Minibinder design against a GreA-like transcription elongation factor

The target is a GreA-like transcription elongation factor from Bacteroidota, possibly a single domain of it: MSRGFVKEEDQEEPVLVPPRAAIPEGVTNYVTPNGLAELKQELKDLEYERAHVEAENDTEKRRAQSLIDGKINLLSERLQTARLLDSKDQPKDEIRFGARVKLTNETSGQLQEFQIVGVDEADIKKKKIAFVAPIAKAVTGRKVGEEIDFKLGNEIRKLKVLGITY

The starting design is an 83-residue minibinder: NRLREVEEALDNVLWAVILGVYDERELNIFADFFNEGLKSLKLAKKYYRIAKKGLKEKYFPYVDMMYELFKEYAEAKKEAERQ

A model of the two together, with the target as the first chain:
Amino acid sequence: MSRGFVKEEDQEEPVLVPPRAAIPEGVTNYVTPNGLAELKQELKDLEYERAHVEAENDTEKRRAQSLIDGKINLLSERLQTARLLDSKDQPKDEIRFGARVKLTNETSGQLQEFQIVGVDEADIKKKKIAFVAPIAKAVTGRKVGEEIDFKLGNEIRKLKVLGITY
Amino acid sequence: NRLREVEEALDNVLWAVILGVYDERELNIFADFFNEGLKSLKLAKKYYRIAKKGLKEKYFPYVDMMYELFKEYAEAKKEAERQ
Repeated sequence: MSRGFVKEEDQEEPVLVPPRAAIPEGVTNYVTPNGLAELKQELKDLEYERAHVEAENDTEKRRAQSLIDGKINLLSERLQTARLLDSKDQPKDEIRFGARVKLTNETSGQLQEFQIVGVDEADIKKKKIAFVAPIAKAVTGRKVGEEIDFKLGNEIRKLKVLGITY
Repeated sequence: NRLREVEEALDNVLWAVILGVYDERELNIFADFFNEGLKSLKLAKKYYRIAKKGLKEKYFPYVDMMYELFKEYAEAKKEAERQ
């Protein structure tokens, strides 16, 4: 009956869930012990938020719950694919996943420090970068004292590994 | 001194880009902007426009910061040469 038509969109508008940090195709979702702990804590926080949703009406409550459920689903998928790679299992004399790296620019002597971590743990303010980042790929496998020719545009920057800690 | 301070600020912005930009094409756009912008304000302005066209809007704060630092760099360099 045409006058009884109700569009699904009008009653069940989809909730847009922000995507998580991307993992390239075919790449293993490595996580540090801290990264795994943070993912688990995020799940606990979302479950708490889900249980304590307050809204002015039932429609808004269901929309808020749907958003949180979407976040939980994405996070649960990320947790299911997570592969813990602890620094205890890494060769200590070379840069691998989880390493804290100290570099110097050969010309300026400027120092840079960062930790190589999983995509969800990456945070530039904390000097944590994802293992898929170009600079992380460029230094992986190197040992203290080794030089790296890191291409930046039309120029090559000569970097030297000063330190590796786990 | 002012010149060294501006050089350090430029290097810090560049490293934030190196650590935070994962797409190599976008990283190269930033790199060209940095390398050419150090040569002159004319080139800084040219590559500022190229960067704004080639990069996502989320990167515009870094592009703007780098451009402002190129202006400071040119002033600081001119000051140092007068001594």

All structures here are modeled, so every effect on binding is a prediction rather than a measurement.

The first step makes the binder mutations L19D, E24H and A31K, and is predicted to bind far worse than the starting design, which remains the baseline. Leu19 in helix 1 rests against target Phe114, Ile124 and Ile129, while Glu24 and Ala31 in helix 2 meet target Pro134 and Leu152, respectively. The mutant cannot be placed reliably on the target. Putting charges against these hydrophobic surfaces is a likely cause, though no single mutation can be blamed.

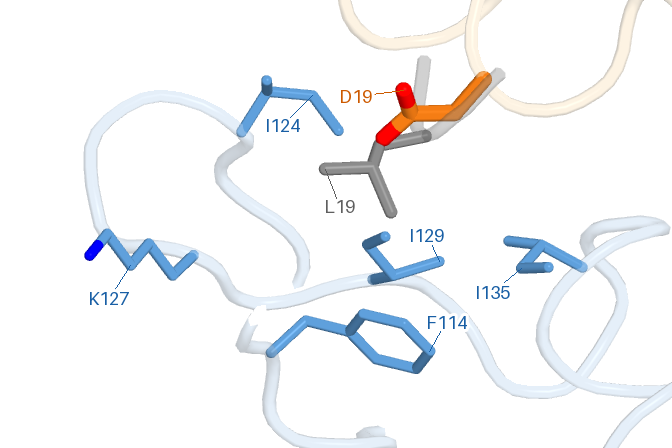
L19D is shown with the old side chain in gray, the new one in orange, and target residues including Phe114, Ile124 and Ile129 in blue. Here and below, any dashes link polar atoms that lie close in one sampled model; the text counts only contacts that most of the models share.

N35Q, in helix 2, scores below the baseline. The binder's Asn35 hydrogen bonds to target Arg157 and the backbone of target Leu152, and lies against target Glu155. Glutamine, one methylene longer, keeps the latter two contacts but misses the arginine, and binder Glu24 comes away from target Pro134. Either loss could contribute in this setting.

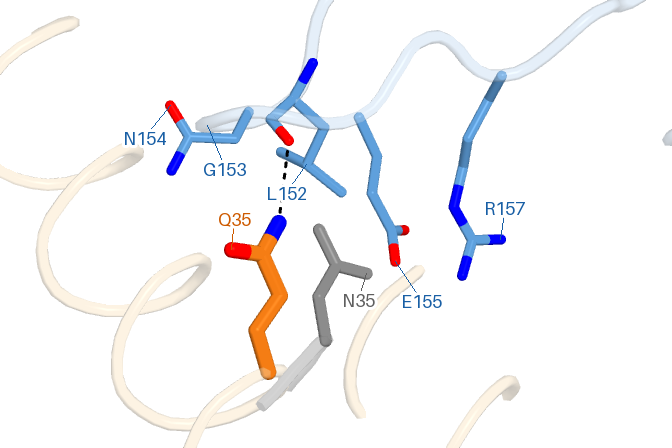
N35Q is shown with target Leu152, Glu155 and Arg157.

Y22R, in the loop between helices 1 and 2, is predicted to boost binding greatly and becomes the baseline. Tyrosine touches target Ala130 and Ala133, whereas arginine keeps only Ala130. Nearby, binder Val21 gains contact with target Pro134, and binder Leu27 with target Phe150. The arginine's own contacts do not explain the gain, but trading a rigid ring for a flexible chain may let its neighbors settle onto the hydrophobic surface.

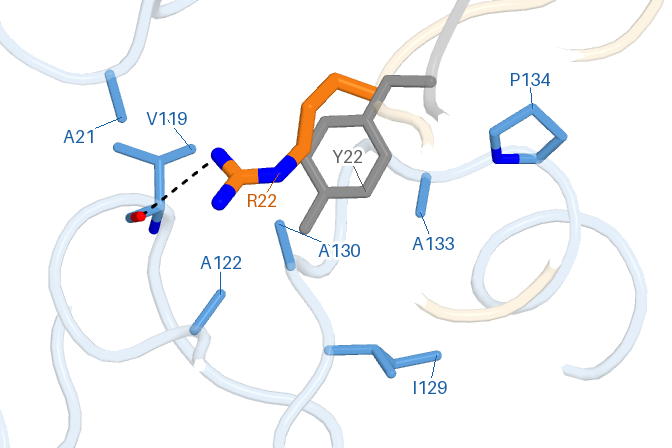
Y22R is shown with target Ala130, Ala133 and Pro134.

With W15Y, A16L and L19Y in helix 1, the design is expected to be a much weaker binder. In the baseline, Trp15 lies against target Gln112, Ile135 and Leu159, Ala16 grazes target Ile124, and Leu19 meets target Phe114 and Ile129. No dependable bound arrangement emerges for the mutant. Shrinking one side chain while enlarging two others may spoil the fit of this helix face.

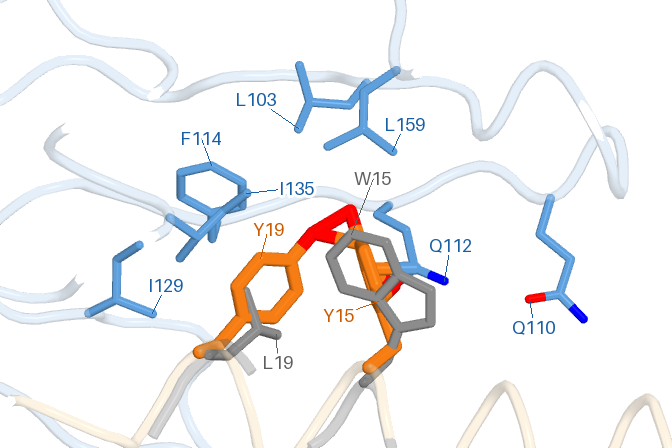
W15Y and L19Y are shown with target Gln112, Phe114, Ile129, Ile135 and Leu159.

The combination I18V, R22Q and K52I is disfavored by the calculation. Ile18 in helix 1 reaches target Ile135, Phe150 and Leu152, but the shorter valine reaches only Phe150. Gln22 preserves the loop's contact with target Ala130, although binder Val21 leaves target Pro134. Position 52 in helix 3 has no lasting contact with the target in either form. Reduced hydrophobic packing is a plausible explanation.

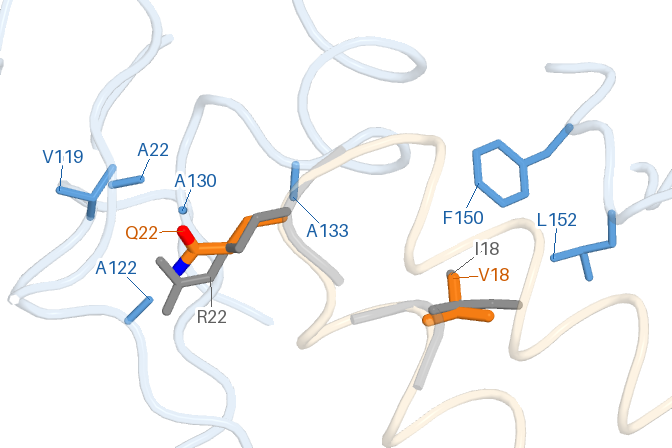
R22Q and I18V are shown with target Ala130, Phe150 and Leu152.

D11V, in helix 1, is predicted to diminish binding sharply. In the current baseline, Asp11 forms a salt bridge with target Arg157. Valine rests against target Gln110 but has no charge to offer the arginine. As the only mutation in this step, it suggests that an acidic side chain here is worth much more than a small nonpolar contact.

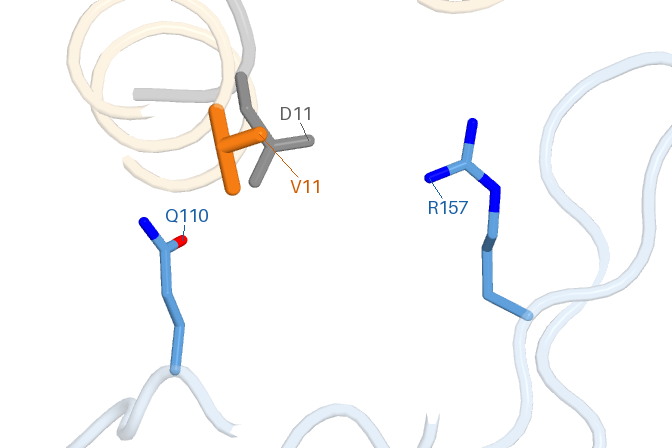
D11V is shown with target Gln110 and Arg157.

Together, R22I, D23Y and L27M score far below the baseline. In the binder's loop, Ile22 meets target Val132 instead of Ala130, and Tyr23, like the aspartate before it, only brushes the target. Met27 in helix 2 retains leucine's contacts with target Pro134, Phe150 and Leu152. Elsewhere, binder Ile18 loses target Ile135, Glu24 loses target Pro134, and Asn35 loses its hydrogen bond to the target backbone. Such scattered losses suggest a shift in how the whole binder sits.

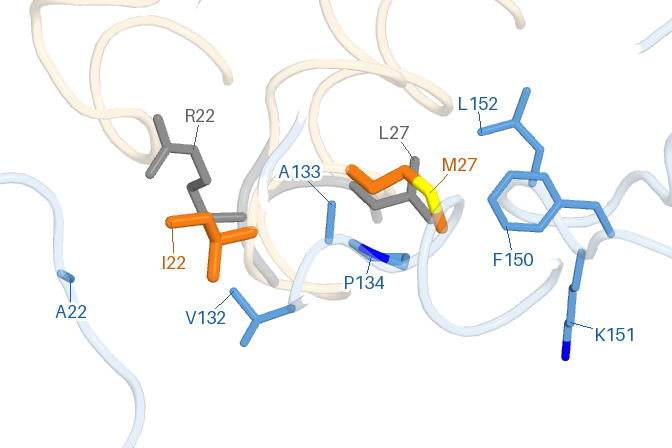
R22I and L27M are shown with target Val132, Pro134, Phe150 and Leu152.

A step with L14S, D23N and L27V is predicted to bind far worse. Ser14 in helix 1 trades packing against target Leu152 for a hydrogen bond to target Arg157. Val27 keeps target Pro134 but falls short of Phe150 and Leu152, and Asn23 stays peripheral. Binder Ile18 moves from target Ile135 to Arg157, and binder Val21 and Glu24 both leave target Pro134. New contacts from binder Phe30 and Tyr59 apparently cannot replace the lost packing.

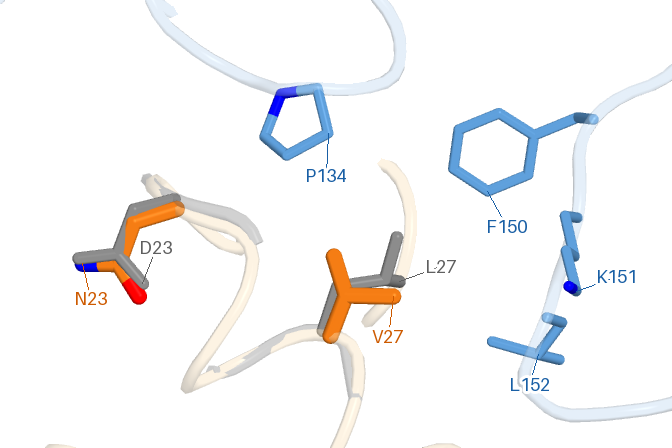
L27V and D23N are shown with target Pro134, Phe150 and Leu152.

A16G scores about level with the baseline and is not carried forward. Both alanine and glycine at this helix 1 position only skim target Ile124, so the methyl group probably adds little to the interface.

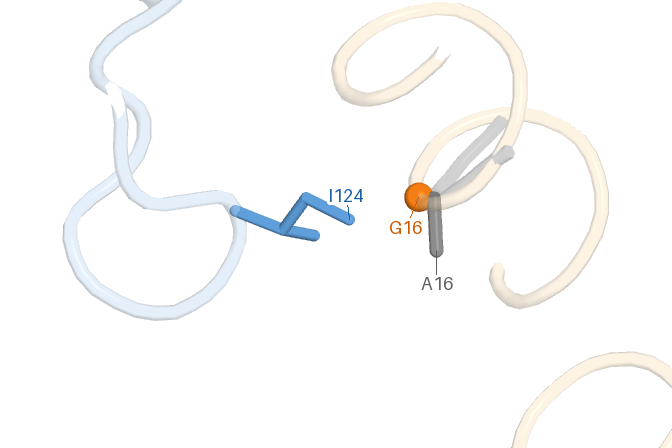
A16G is shown with target Ile124.

The calculation strongly disfavors W15D. Aspartate stays against target Gln112, adds a backbone hydrogen bond with it, and forms a salt bridge with target Arg157. It gives up the tryptophan's contacts with target Ile135 and Leu159, however. Covering those nonpolar side chains with a broad ring appears to matter more than the added polar interactions.

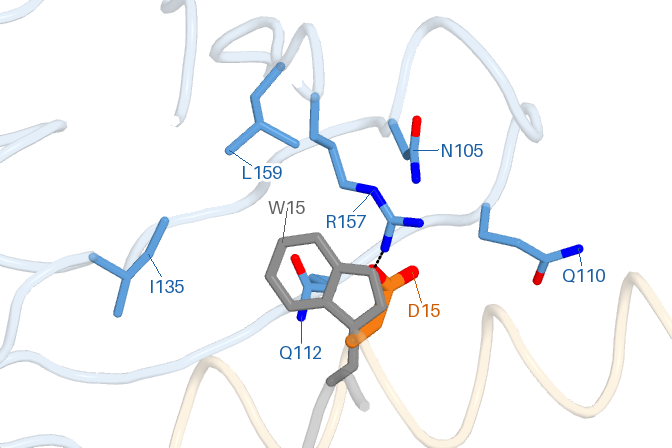
W15D is shown with target Gln112, Ile135, Arg157 and Leu159.

The variant carrying W15L, I18Y and D23I is expected to be a far weaker binder. The model finds no convincing placement for it, so there are no new contacts to inspect. Leucine may underfill the space of binder Trp15, and tyrosine may be too bulky where Ile18 meets target Ile135, Phe150 and Leu152. Binder Asp23 has little contact to lose, though its replacement could affect the loop's shape.

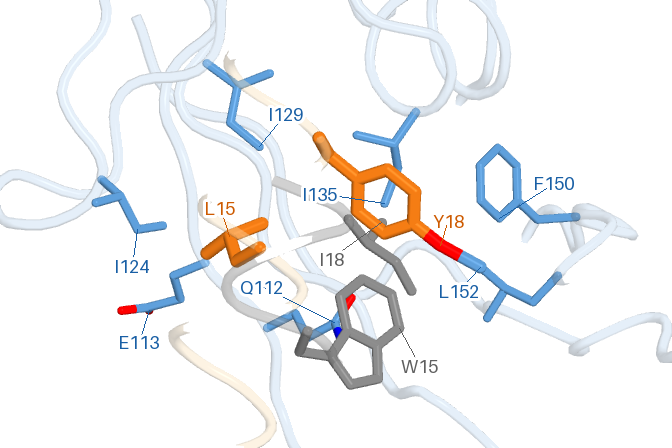
I18Y and W15L are shown with target Gln112, Ile135, Phe150 and Leu152.

D11E is predicted to leave binding essentially unchanged, and the baseline keeps Asp11. Glutamate preserves the salt bridge with target Arg157, while also hydrogen bonding to target Asn105 and touching target Gln110. Set beside D11V, this suggests that the negative charge matters more than the length of the side chain.

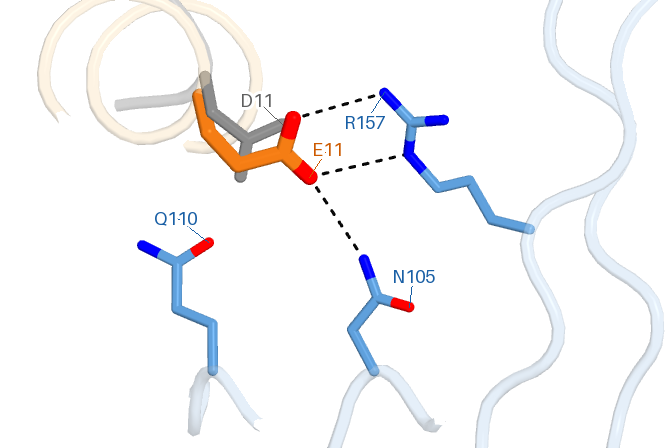
D11E is shown with target Asn105, Gln110 and Arg157.

A31L, in helix 2, scores far below the baseline. Leucine touches target Leu152 just as alanine does, but binder Leu14 loses its contact with that residue and binder Asn35 loses the hydrogen bond to its backbone. The larger side chain probably acts as a wedge, holding its neighbors off a spot where alanine allows a close approach.

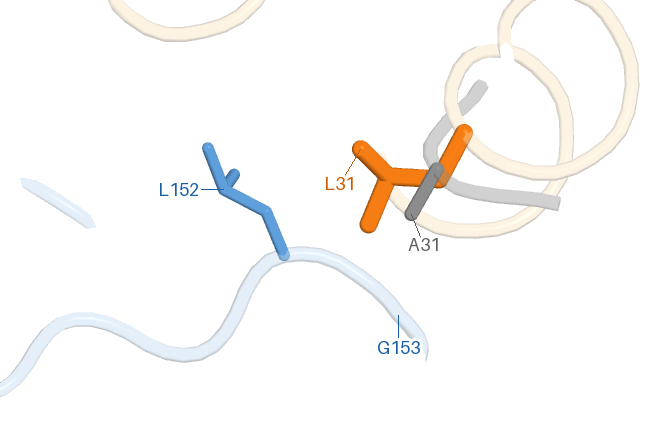
A31L is shown with target Leu152 and Gly153.

Combining D11E, W15F and N35K is predicted to diminish binding greatly. Glu11 keeps the salt bridge, but Phe15 touches only target Gln112, leaving Ile135 and Leu159. Lys35 gives up the backbone hydrogen bond and hardly reaches target Asn154, while binder Glu24 loses target Pro134. Since D11E alone is neutral, the cost probably lies with the smaller ring, the lysine or both.

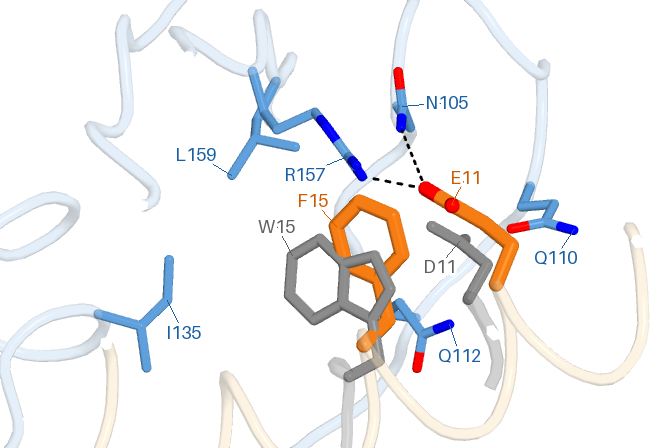
W15F and D11E are shown with target Gln112, Ile135, Arg157 and Leu159.

With D11E, G20E and N35L, the design is predicted to bind better, and all three join Y22R in the baseline. Glu11 maintains the salt bridge with target Arg157. At the end of helix 1, Glu20 rests against target Ile124, which glycine scarcely reaches, and binder Leu19 also picks up that residue. Leu35 exchanges the backbone hydrogen bond for packing against target Glu155, while binder Ile18 loses target Leu152. The added packing may explain the gain, as may the greater helix preference of glutamate and leucine, but the contributions are not separated.

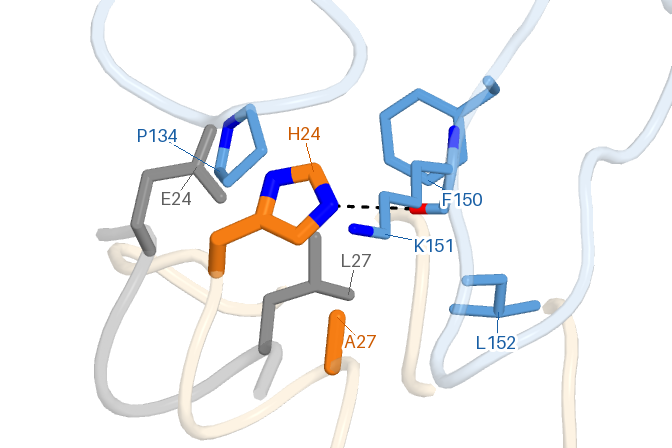
E24H and L27A are shown with target Pro134, Phe150, Lys151 and Leu152.

Against the earlier baseline, which carries only Y22R, a step with D23V, E24H and L27A is strongly disfavored by the calculation and is not kept. It comes just before the D11E, G20E and N35L step. Val23 stays at the margin, and His24 keeps target Pro134 while adding Phe150 and a hydrogen bond to the Lys151 backbone. Ala27 loses nearly all of leucine's packing, binder Leu14 leaves target Leu152, and binder Trp15 and Ile18 leave target Ile135. These losses seem to outweigh the contacts gained.

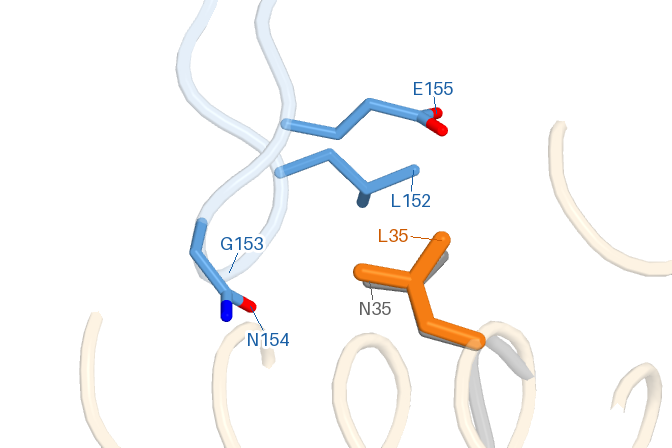
N35L is shown with target Leu152, Asn154 and Glu155.

Made on the baseline with D11E, G20E, Y22R and N35L, the mutations I18V, L35R and R49E are expected to give a much weaker binder. Val18 keeps target Ile135 and Phe150, Arg35 lies against target Asn154 instead of Glu155, and position 49 in helix 3 makes no steady contact either way. Binder Trp15 and Leu27 even gain contacts, with target Arg157 and Leu152 respectively. The contacts do not readily explain so large a drop.

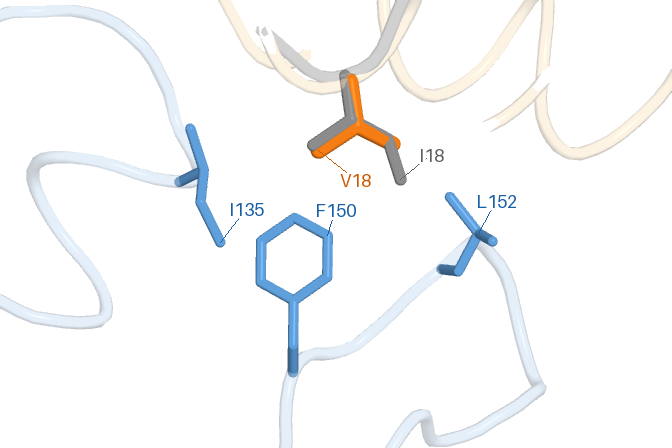
I18V is shown with target Ile135, Phe150 and Leu152.

E11D, R22Y and L35N, each restoring a starting residue, score far below the baseline. Asp11 retains the salt bridge, Tyr22 regains target Ala133, and Asn35 recovers its backbone hydrogen bond. Target Leu152 gains binder Ile18 and Leu27 but loses Leu14, and binder Leu27 parts from target Phe150. That last change mirrors the Y22R step and points to the tyrosine as a likely contributor, although it is not isolated here.

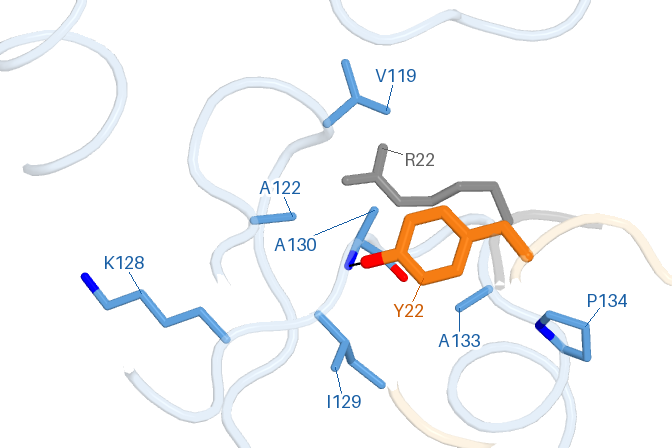
R22Y is shown with target Ala130, Ala133 and Pro134.

The best design overall carries D11E, G20E, Y22R and N35L. It has a confidently modeled interface and is predicted to bind far better than the starting design.

Its sequence is: NRLREVEEALENVLWAVILEVRDERELNIFADFFLEGLKSLKLAKKYYRIAKKGLKEKYFPYVDMMYELFKEYAEAKKEAERQ

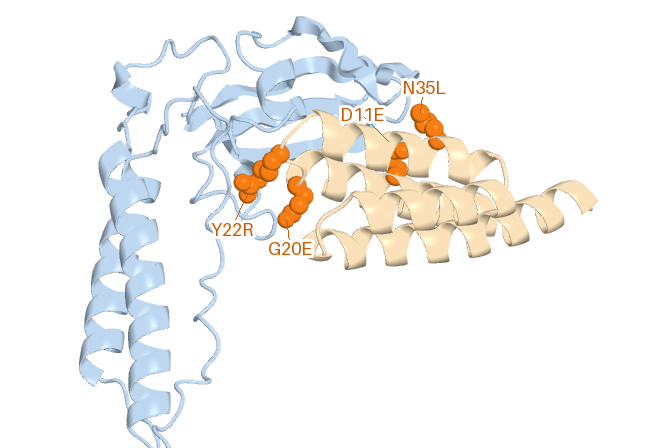
The final complex is shown with the target in pale blue, the binder in pale orange, and side chains that differ from the start as orange spheres.

The predictions favor a binder that covers the target's hydrophobic surface with closely fitted side chains. On helix 1, that means Leu14 against target Leu152, Trp15 across target Gln112, Ile135 and Leu159, Ile18 against target Ile135 and Phe150, and Leu19 against target Phe114, Ile124 and Ile129. Helix 2 supplies Leu27 for target Pro134 and Phe150, and a small Ala31 beside target Leu152. Single mutations support the large ring at 15 and the small residue at 31, while evidence for the others comes from combined changes.

Around this core, the predictions favor an acidic residue at binder position 11 to pair with target Arg157, and arginine over tyrosine at loop position 22. Binder Glu20 and Leu35 are favored as part of a group. The changes to avoid, on these calculations, are removing the charge at 11, adding bulk at 31, and shrinking or charging the central hydrophobic residues, even when the replacement offers a new hydrogen bond or salt bridge.